# Reading a nanobody interface on a STAS domain protein

The starting design was a 126-residue nanobody set against the mostly helical face of a STAS domain-containing protein from Magnetospirillum.

Target sequence: MGQTLDYKFDGDSIHLSGDLVFDAHPQWRQMLRQMPAPRPNSRIRLDMTGLRQLDAAGLGLLLITHDTLKAQGASLTVTAPQGQVRRVLEVSGFAAMVEIES

Starting nanobody: DVQLVESGGGLVQAGGSLRLSCAASGFTLSTSDLYWGRQAPGKGREWVSGIIGSGGLIAYASSVKGRFTISRDNAKNTLYLQMNNLKPEDTALYYCVKLQPTPPGPGQFLDYEYYWGQGTQVTVSS

Structure prediction before any mutation:
Amino acid sequence: MGQTLDYKFDGDSIHLSGDLVFDAHPQWRQMLRQMPAPRPNSRIRLDMTGLRQLDAAGLGLLLITHDTLKAQGASLTVTAPQGQVRRVLEVSGFAAMVEIES
Amino acid sequence: DVQLVESGGGLVQAGGSLRLSCAASGFTLSTSDLYWGRQAPGKGREWVSGIIGSGGLIAYASSVKGRFTISRDNAKNTLYLQMNNLKPEDTALYYCVKLQPTPPGPGQFLDYEYYWGQGTQVTVSS
Repeated sequence: MGQTLDYKFDGDSIHLSGDLVFDAHPQWRQMLRQMPAPRPNSRIRLDMTGLRQLDAAGLGLLLITHDTLKAQGASLTVTAPQGQVRRVLEVSGFAAMVEIES
Repeated sequence: DVQLVESGGGLVQAGGSLRLSCAASGFTLSTSDLYWGRQAPGKGREWVSGIIGSGGLIAYASSVKGRFTISRDNAKNTLYLQMNNLKPEDTALYYCVKLQPTPPGPGQFLDYEYYWGQGTQVTVSS
């Protein structure tokens, strides 16, 4: 109850909904603990269709996840960011580091 | 050991300015995810601004954008927050925060924790 962020695994995709903000860090940690260690050359897709808000703390969580996947030979892709989330990703320069798909 | 020591808080009139400093030790500041957070009396902690990773991505909370500027001096291993046009609602205990990746458990690829300083009080009077 009162969940800031929800997630649902679907193969190599993770469907996010709610807010990826500072208060979401326990849910993000729980999500990461449920993910198996990625294999080299694998791609993890974060579907942001249902994500309503993103702040600097959320960006930090995305980037440490990206950096760790990259260090293991895997990649992170963000798909379908909407509204405020898309603006934050664009203004921050996130696309220079992490692939964003429509 | 990771240490974060904030300074520069104080009492200031609305419309005034303060510059907060966070002296960091035990890690390389230039490649770290760093934030300023704050907590007003009786409220939860709120992020204010972040400078994230070696790429230096900068983000601000909408309530402070245009008034606050985050920066870092890698030679001094110090994070800064320049606060201009301060308002009474900016009154809070301000924290320097580091997001630290940690060794994961078996079968996991990533874990993390947050390191918080003791905070520096900013009080804005009308």

Residues are numbered sequentially along each chain, without an antibody numbering scheme. All structures and binding outcomes here were computed, and none was measured.

The nanobody's CDR3 made the broadest contact. Its Phe109, Leu110 and Tyr112 covered a largely nonpolar surface around target Leu32, Ile64 and Thr68, while its Asp111 formed salt bridges with target Arg29 and Arg33. Binder Tyr114 and Trp116 lay against target Phe22.

Elsewhere, binder Tyr35, Trp47, Ile52 and Ala59 gathered around target Ala56, and binder Leu57 reached target Gly93, Phe94 and Met97. A script chose the changes, all in the nanobody, and each variant was built on the best design so far, called the baseline.

## G55P + F109G + Y112R

G55P + F109G + Y112R was strongly disfavored by the calculation. No reliable pose emerged, so only the old contacts offer clues. Binder Gly55 had merely grazed the target, but Phe109 and Tyr112 had been embedded in its nonpolar surface. Removing both rings and bringing a positive charge near target Arg29 probably undermined CDR3.

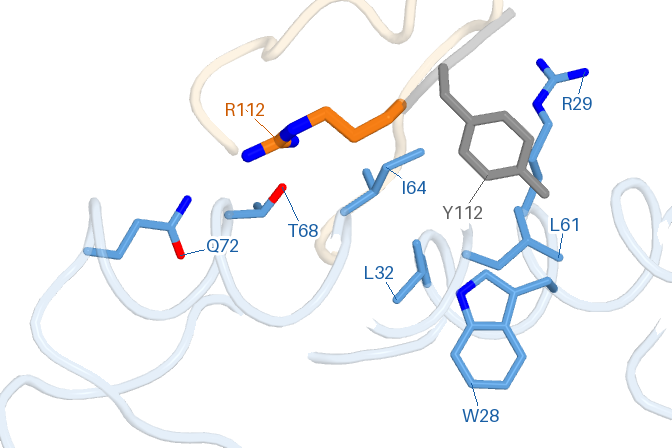
Y112R near target Trp28, Arg29 and Leu32, with the old side chain gray, the new one orange and target residues blue. Only one of the repeated predictions is pictured each time, with dashes for its possible hydrogen bonds; the text goes by what most predictions agree on, which may be fewer bonds.

## Y35L + G50M + L57N

With Y35L + G50M + L57N, predicted affinity decreased sharply, and the binder's placement became uncertain. Methionine may have crowded target Ala56, which binder Gly50 had just brushed. Polar asparagine also seems a poor substitute for leucine against target Phe94 and Met97.

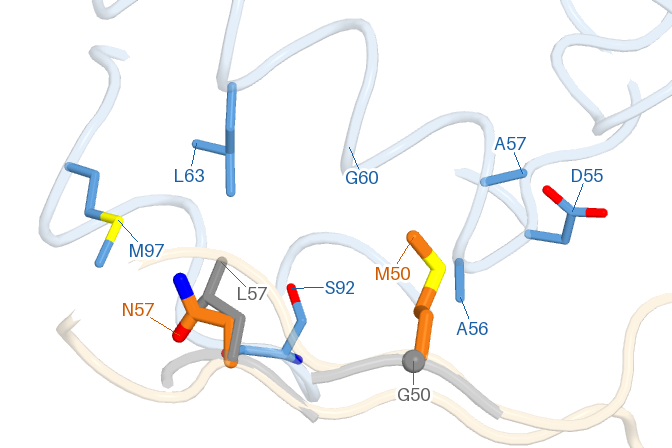
L57N and G50M laid onto the earlier pose, near target Ala56, Ser92 and Met97.

## D33N + Y35E + F109H

D33N + Y35E + F109H was predicted to weaken binding greatly. The complex could not be modelled with confidence. Glutamate replaced a ring that had covered target Ala56 and Ala57, and histidine made the binder's contact with target Leu32 and Met35 more polar. Either could be costly, since burying polar groups means stripping away their water.

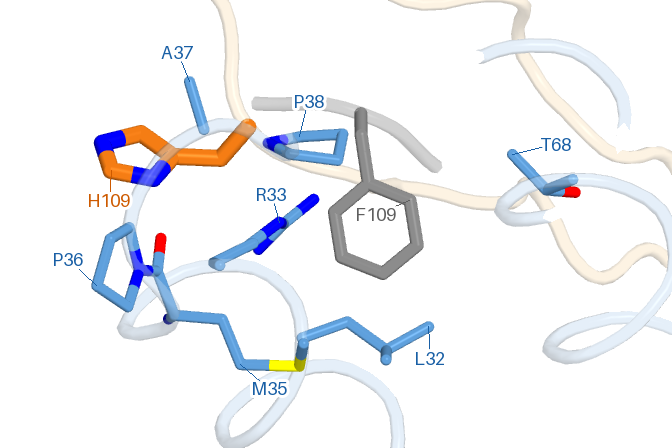
F109H beside target Leu32, Met35 and Pro38.

## Y35F + Y114D

Predicted binding was much reduced for Y35F + Y114D, which had no dependable pose. The first change removed only a hydroxyl, whereas the second swapped the ring lying on target Phe22 and His25 for a short acid. The latter looks more disruptive, though the pair cannot be separated.

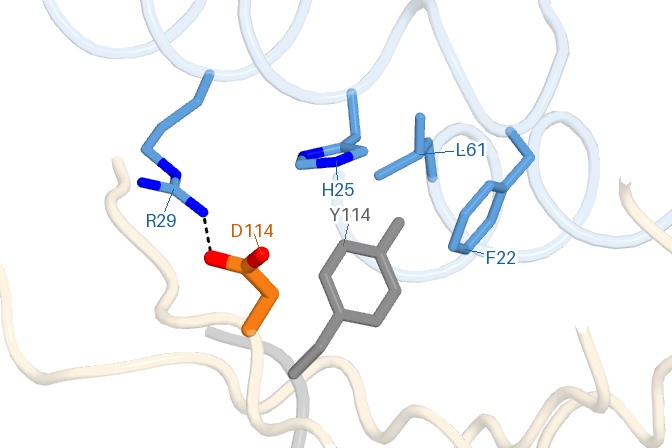
Y114D near target Phe22, His25 and Arg29.

## I52Y + L57T + Y114V

The calculation disfavored I52Y + L57T + Y114V. Binder Tyr52 gained a hydrogen bond to the backbone of target Ala56. However, binder Thr57 rested on target Ser92 instead of Phe94 and Met97, and binder Val114 lost target Phe22. That lost packing apparently outweighed the gains, which included binder Arg45 reaching Phe22.

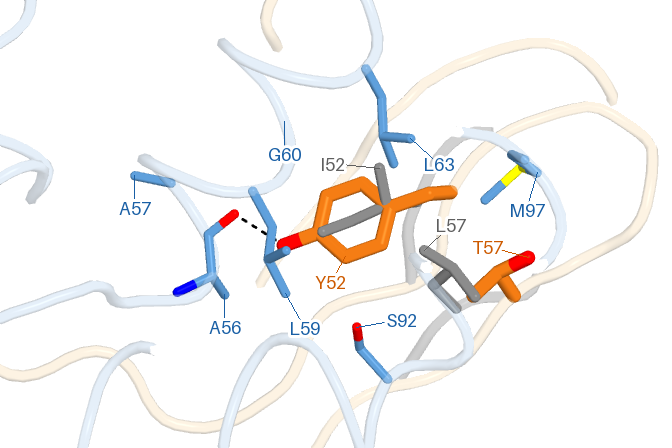
I52Y and L57T among target Ala56, Leu59, Ser92 and Met97.

## L57F + F109M + Y114V

For L57F + F109M + Y114V, predicted affinity fell steeply, and no convincing pose remained. All the new side chains were hydrophobic, but each reshaped an existing contact. Flexible methionine, for example, may fill the space by target Leu32 and Pro38 less well than a flat ring.

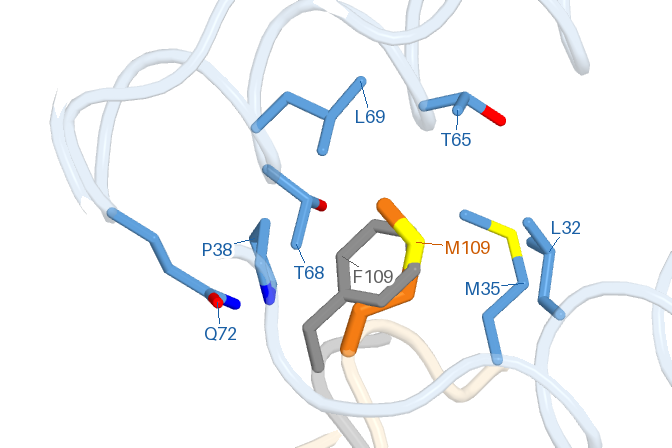
F109M facing target Leu32, Met35, Pro38 and Leu69.

## G50R + L99Y + D111S

G50R + L99Y + D111S was heavily disfavored by the calculation, leaving the pose unresolved. Serine could not keep the salt bridges to target Arg29 and Arg33. The other changes added bulk facing target Ala56 and Gly60, where small residues let the binder approach closely and probably leave little spare room.

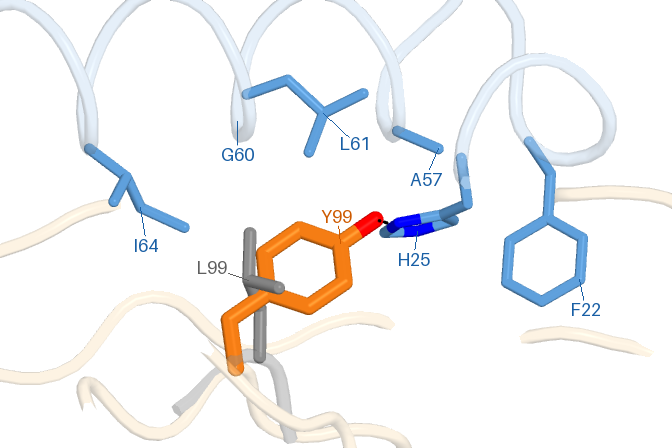
L99Y opposite target Gly60, Leu61 and Ile64.

## G50T + G55F + L57K

Predicted binding was reduced with G50T + G55F + L57K. Binder Thr50 settled against target Ala56, and binder Phe55 against target Met97. Meanwhile, binder Lys57 only skimmed target Ser92 and Gly93, and binder Ile52 and Ala59 lost Ala56. The new contacts seem to have been poor replacements for the old.

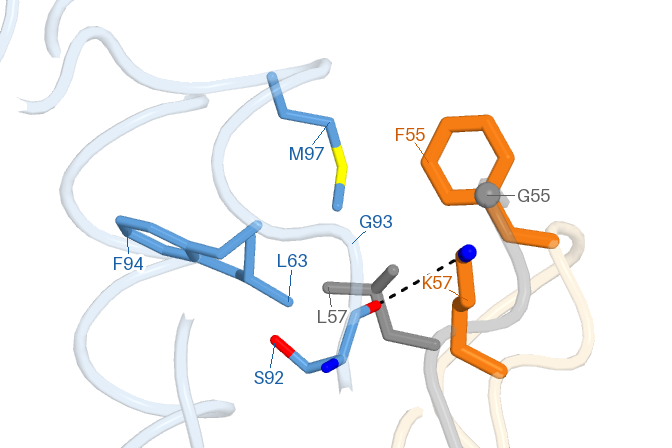
L57K and G55F near target Ser92, Gly93, Phe94 and Met97.

## D33Y + Y35L + L57E

D33Y + Y35L + L57E brought a large drop in predicted affinity, and the pose shifted. Binder Tyr33 lay against target Ile64 and hydrogen-bonded to Asp67. But binder Leu35 held no lasting contact, Glu57 scarcely reached target Met97, and binder Ile52 left target Ala56 and Leu59. The new hydrogen bond apparently could not offset this loosening.

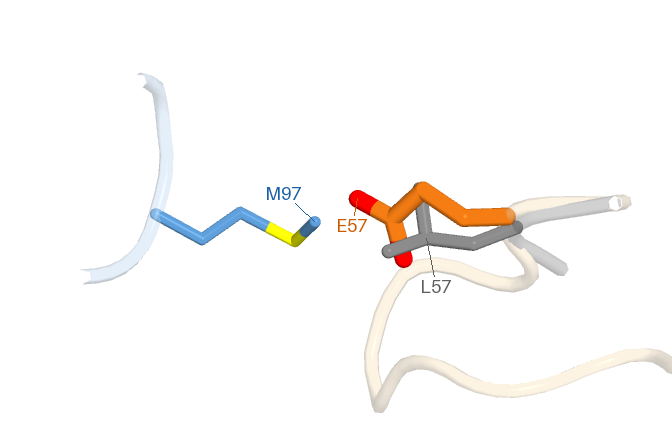
L57E near target Met97, with the old binder laid onto the new pose.

## D33V + Y35T + Q108R

D33V + Y35T + Q108R was predicted to strengthen binding and became the baseline. Binder Val33 lightly touched target Gly60, Leu63 and Ile64, a nonpolar setting that may suit it better than aspartate. Binder Thr35 kept target Ala56 but lost Ala57, and binder Arg45 picked up target Phe22.

Binder Arg108 sat near target Arg33, a like-charge pairing that would normally be unfavorable. The contacts therefore explain the gain only partly, and no single change can take credit.

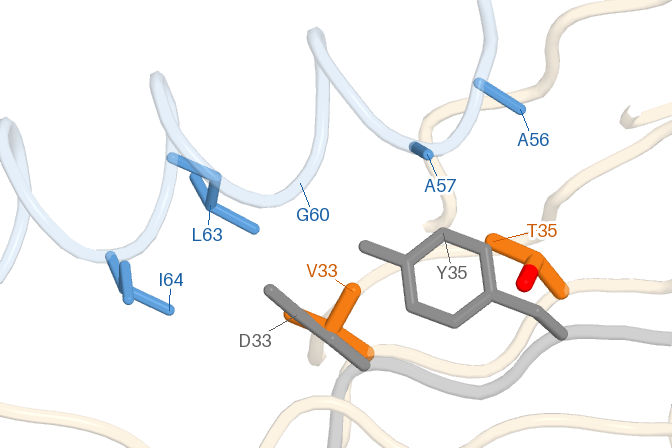
Y35T and D33V by target Ala56, Ala57, Gly60 and Ile64.

## G53T + L57V + Y114F

Against the new baseline, G53T + L57V + Y114F was strongly disfavored by the calculation. Binder Phe114 preserved the packing on target Phe22 and His25, while Thr53 found no stable partner. Binder Val57 kept target Met97 but traded Gly93 and Phe94 for Leu59 and Ser92. These modest differences do not readily explain so large a loss.

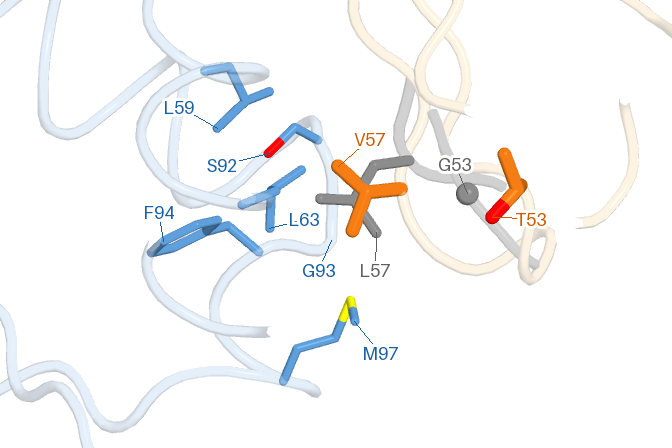
L57V and G53T near target Leu59, Leu63, Phe94 and Met97.

## S54D + Y112F + Y114D

Predicted affinity decreased greatly with S54D + Y112F + Y114D. Binder position 54 stayed clear of the target. Binder Phe112 kept most of its packing but lost target Ile64 and the tyrosine's side-chain hydrogen bonding to the target backbone. Binder Asp114 gave up target Phe22 and His25 for a salt bridge with Arg29, which apparently did not cover the losses.

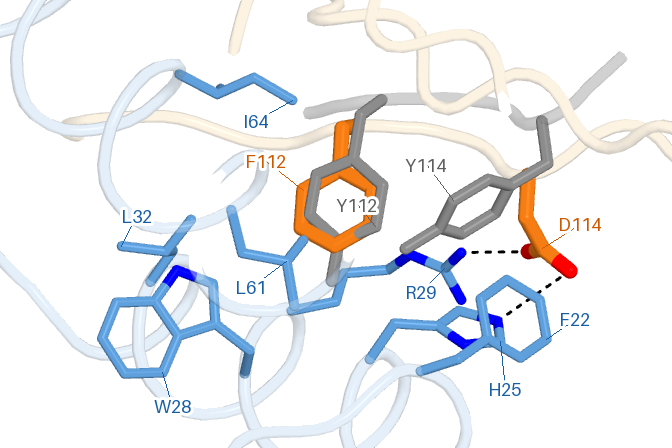
Y112F and Y114D beside target Phe22, His25, Trp28 and Arg29.

## I52Y + R108Y + D111Y

I52Y + R108Y + D111Y was predicted to weaken binding substantially. Binder Tyr52 again hydrogen-bonded to the backbone of target Ala56, but binder Tyr108 made no persistent contact. Binder Tyr111 only brushed target Arg33, and the salt bridge to Arg29 was gone. Losing that charge pairing is a plausible cause.

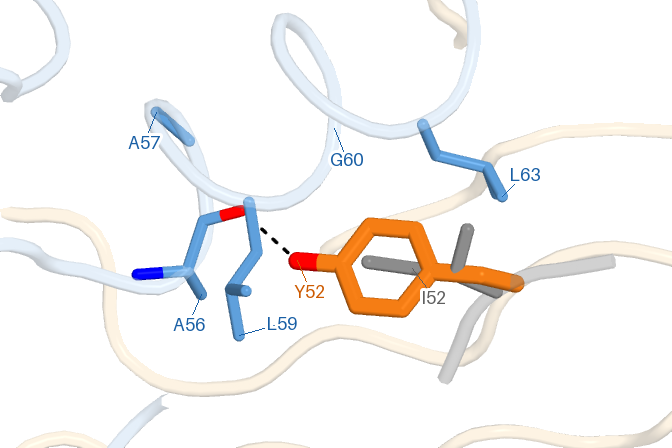
I52Y against target Ala56, Leu59, Gly60 and Leu63.

## T35I + L57R

The calculation weighed heavily against T35I + L57R. Binder Ile35 still met target Ala56, but binder Arg57 retained only target Met97, losing Gly93 and Phe94. Binder Trp47 and Ala59 also lost packing, suggesting that the disturbance spread beyond the changed residues.

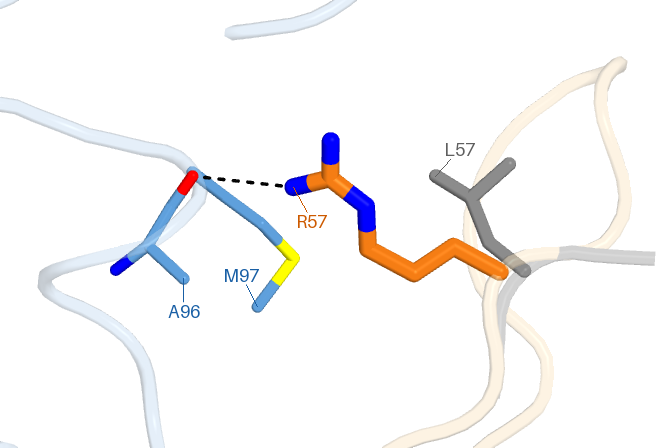
L57R near target Ala96 and Met97, with the old binder laid onto the new pose.

## T35Y + I52L

With T35Y + I52L, predicted binding improved, and both changes entered the baseline. The restored binder Tyr35 covered target Ala57 as well as Ala56. Binder Leu52 kept target Leu59 and exchanged Leu63 for Gly60. A broad ring and a differently branched aliphatic chain may together fit this shallow surface better.

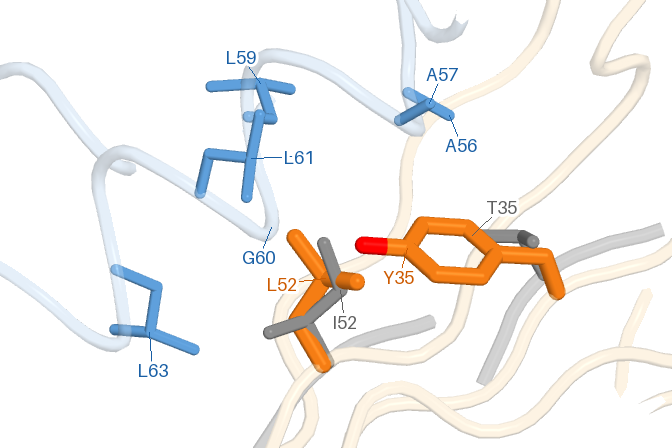
I52L and T35Y over target Ala56, Ala57, Leu59 and Gly60.

## L57Q + F109V

L57Q + F109V lowered predicted affinity considerably. Binder Gln57 held only target Met97. Binder Val109 made no steady contact where phenylalanine had spanned target Leu32, Met35, Pro38, Thr65, Thr68 and Leu69. Valine was probably too short to reach into that pocket.

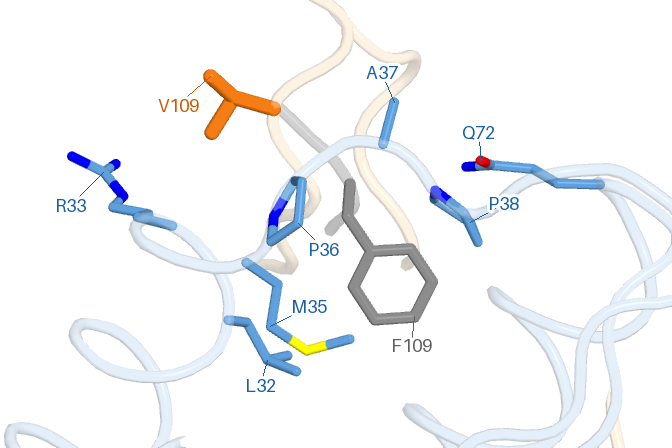
F109V near target Leu32, Met35 and Pro38.

## L57Q + I58T

Predicted binding was reduced for L57Q + I58T. This time binder Gln57 moved to target Ser92, leaving Gly93, Phe94 and Met97, and binder Thr58 lost isoleucine's light touch on Ser92. Binder Phe109 gained a backbone hydrogen bond to target Met35, but binder Leu110 lost target Thr65. Weaker nonpolar packing is a likely explanation.

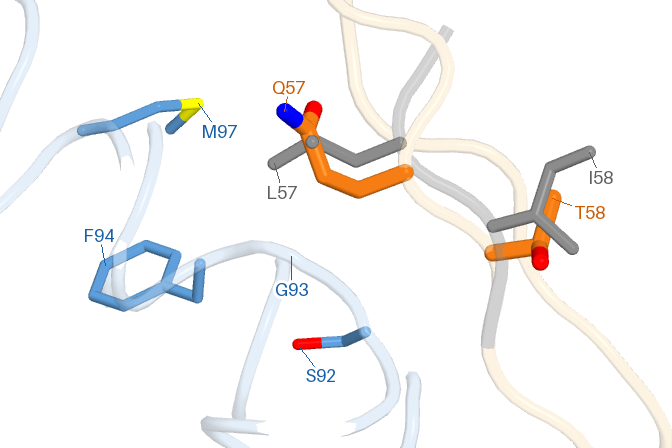
L57Q and I58T by target Ser92, Gly93, Phe94 and Met97.

## What this target wants from a binder

The best design came from T35Y + I52L and differed from the start by D33V + I52L + Q108R. Its interface was confidently modelled, and its predicted binding was greatly improved over the starting design.

Final nanobody: DVQLVESGGGLVQAGGSLRLSCAASGFTLSTSVLYWGRQAPGKGREWVSGILGSGGLIAYASSVKGRFTISRDNAKNTLYLQMNNLKPEDTALYYCVKLQPTPPGPGRFLDYEYYWGQGTQVTVSS

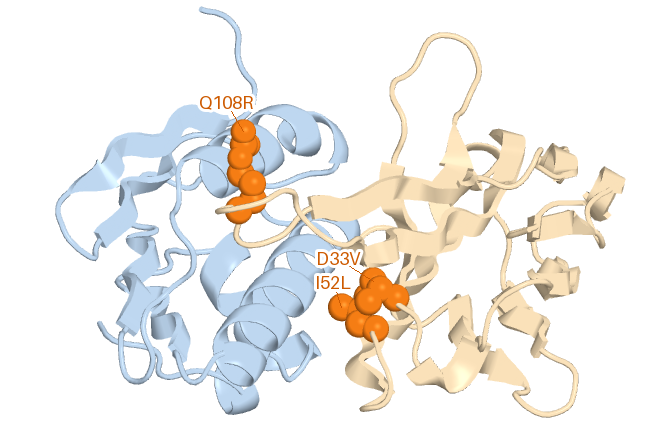
The final complex, with the target pale blue, the binder pale orange and side chains that differ from the start as orange spheres.

Because changes always came in groups, preferences at single positions are inferences. In CDR3, the predictions favor keeping Phe109 and Leu110 against target Leu32 and Thr68, and Leu99 against target Gly60, Leu61 and Ile64. They also favor Tyr112 for both packing and hydrogen bonding, an acid at binder position 111 for target Arg29 and Arg33, and Tyr114 beside target Phe22 and His25.

Outside CDR3, the predictions favor binder Tyr35 and Leu52 together over target Ala56 to Gly60, with small, nonpolar Val33 nearby. Binder Leu57 appears well matched to target Gly93, Phe94 and Met97: every variant replacing it was disfavored, whether the substitute was charged, polar or hydrophobic.

The calculations argue against enlarging binder Gly50 or Leu99, shrinking the CDR3 rings, or giving up fitted nonpolar packing for an extra hydrogen bond or salt bridge.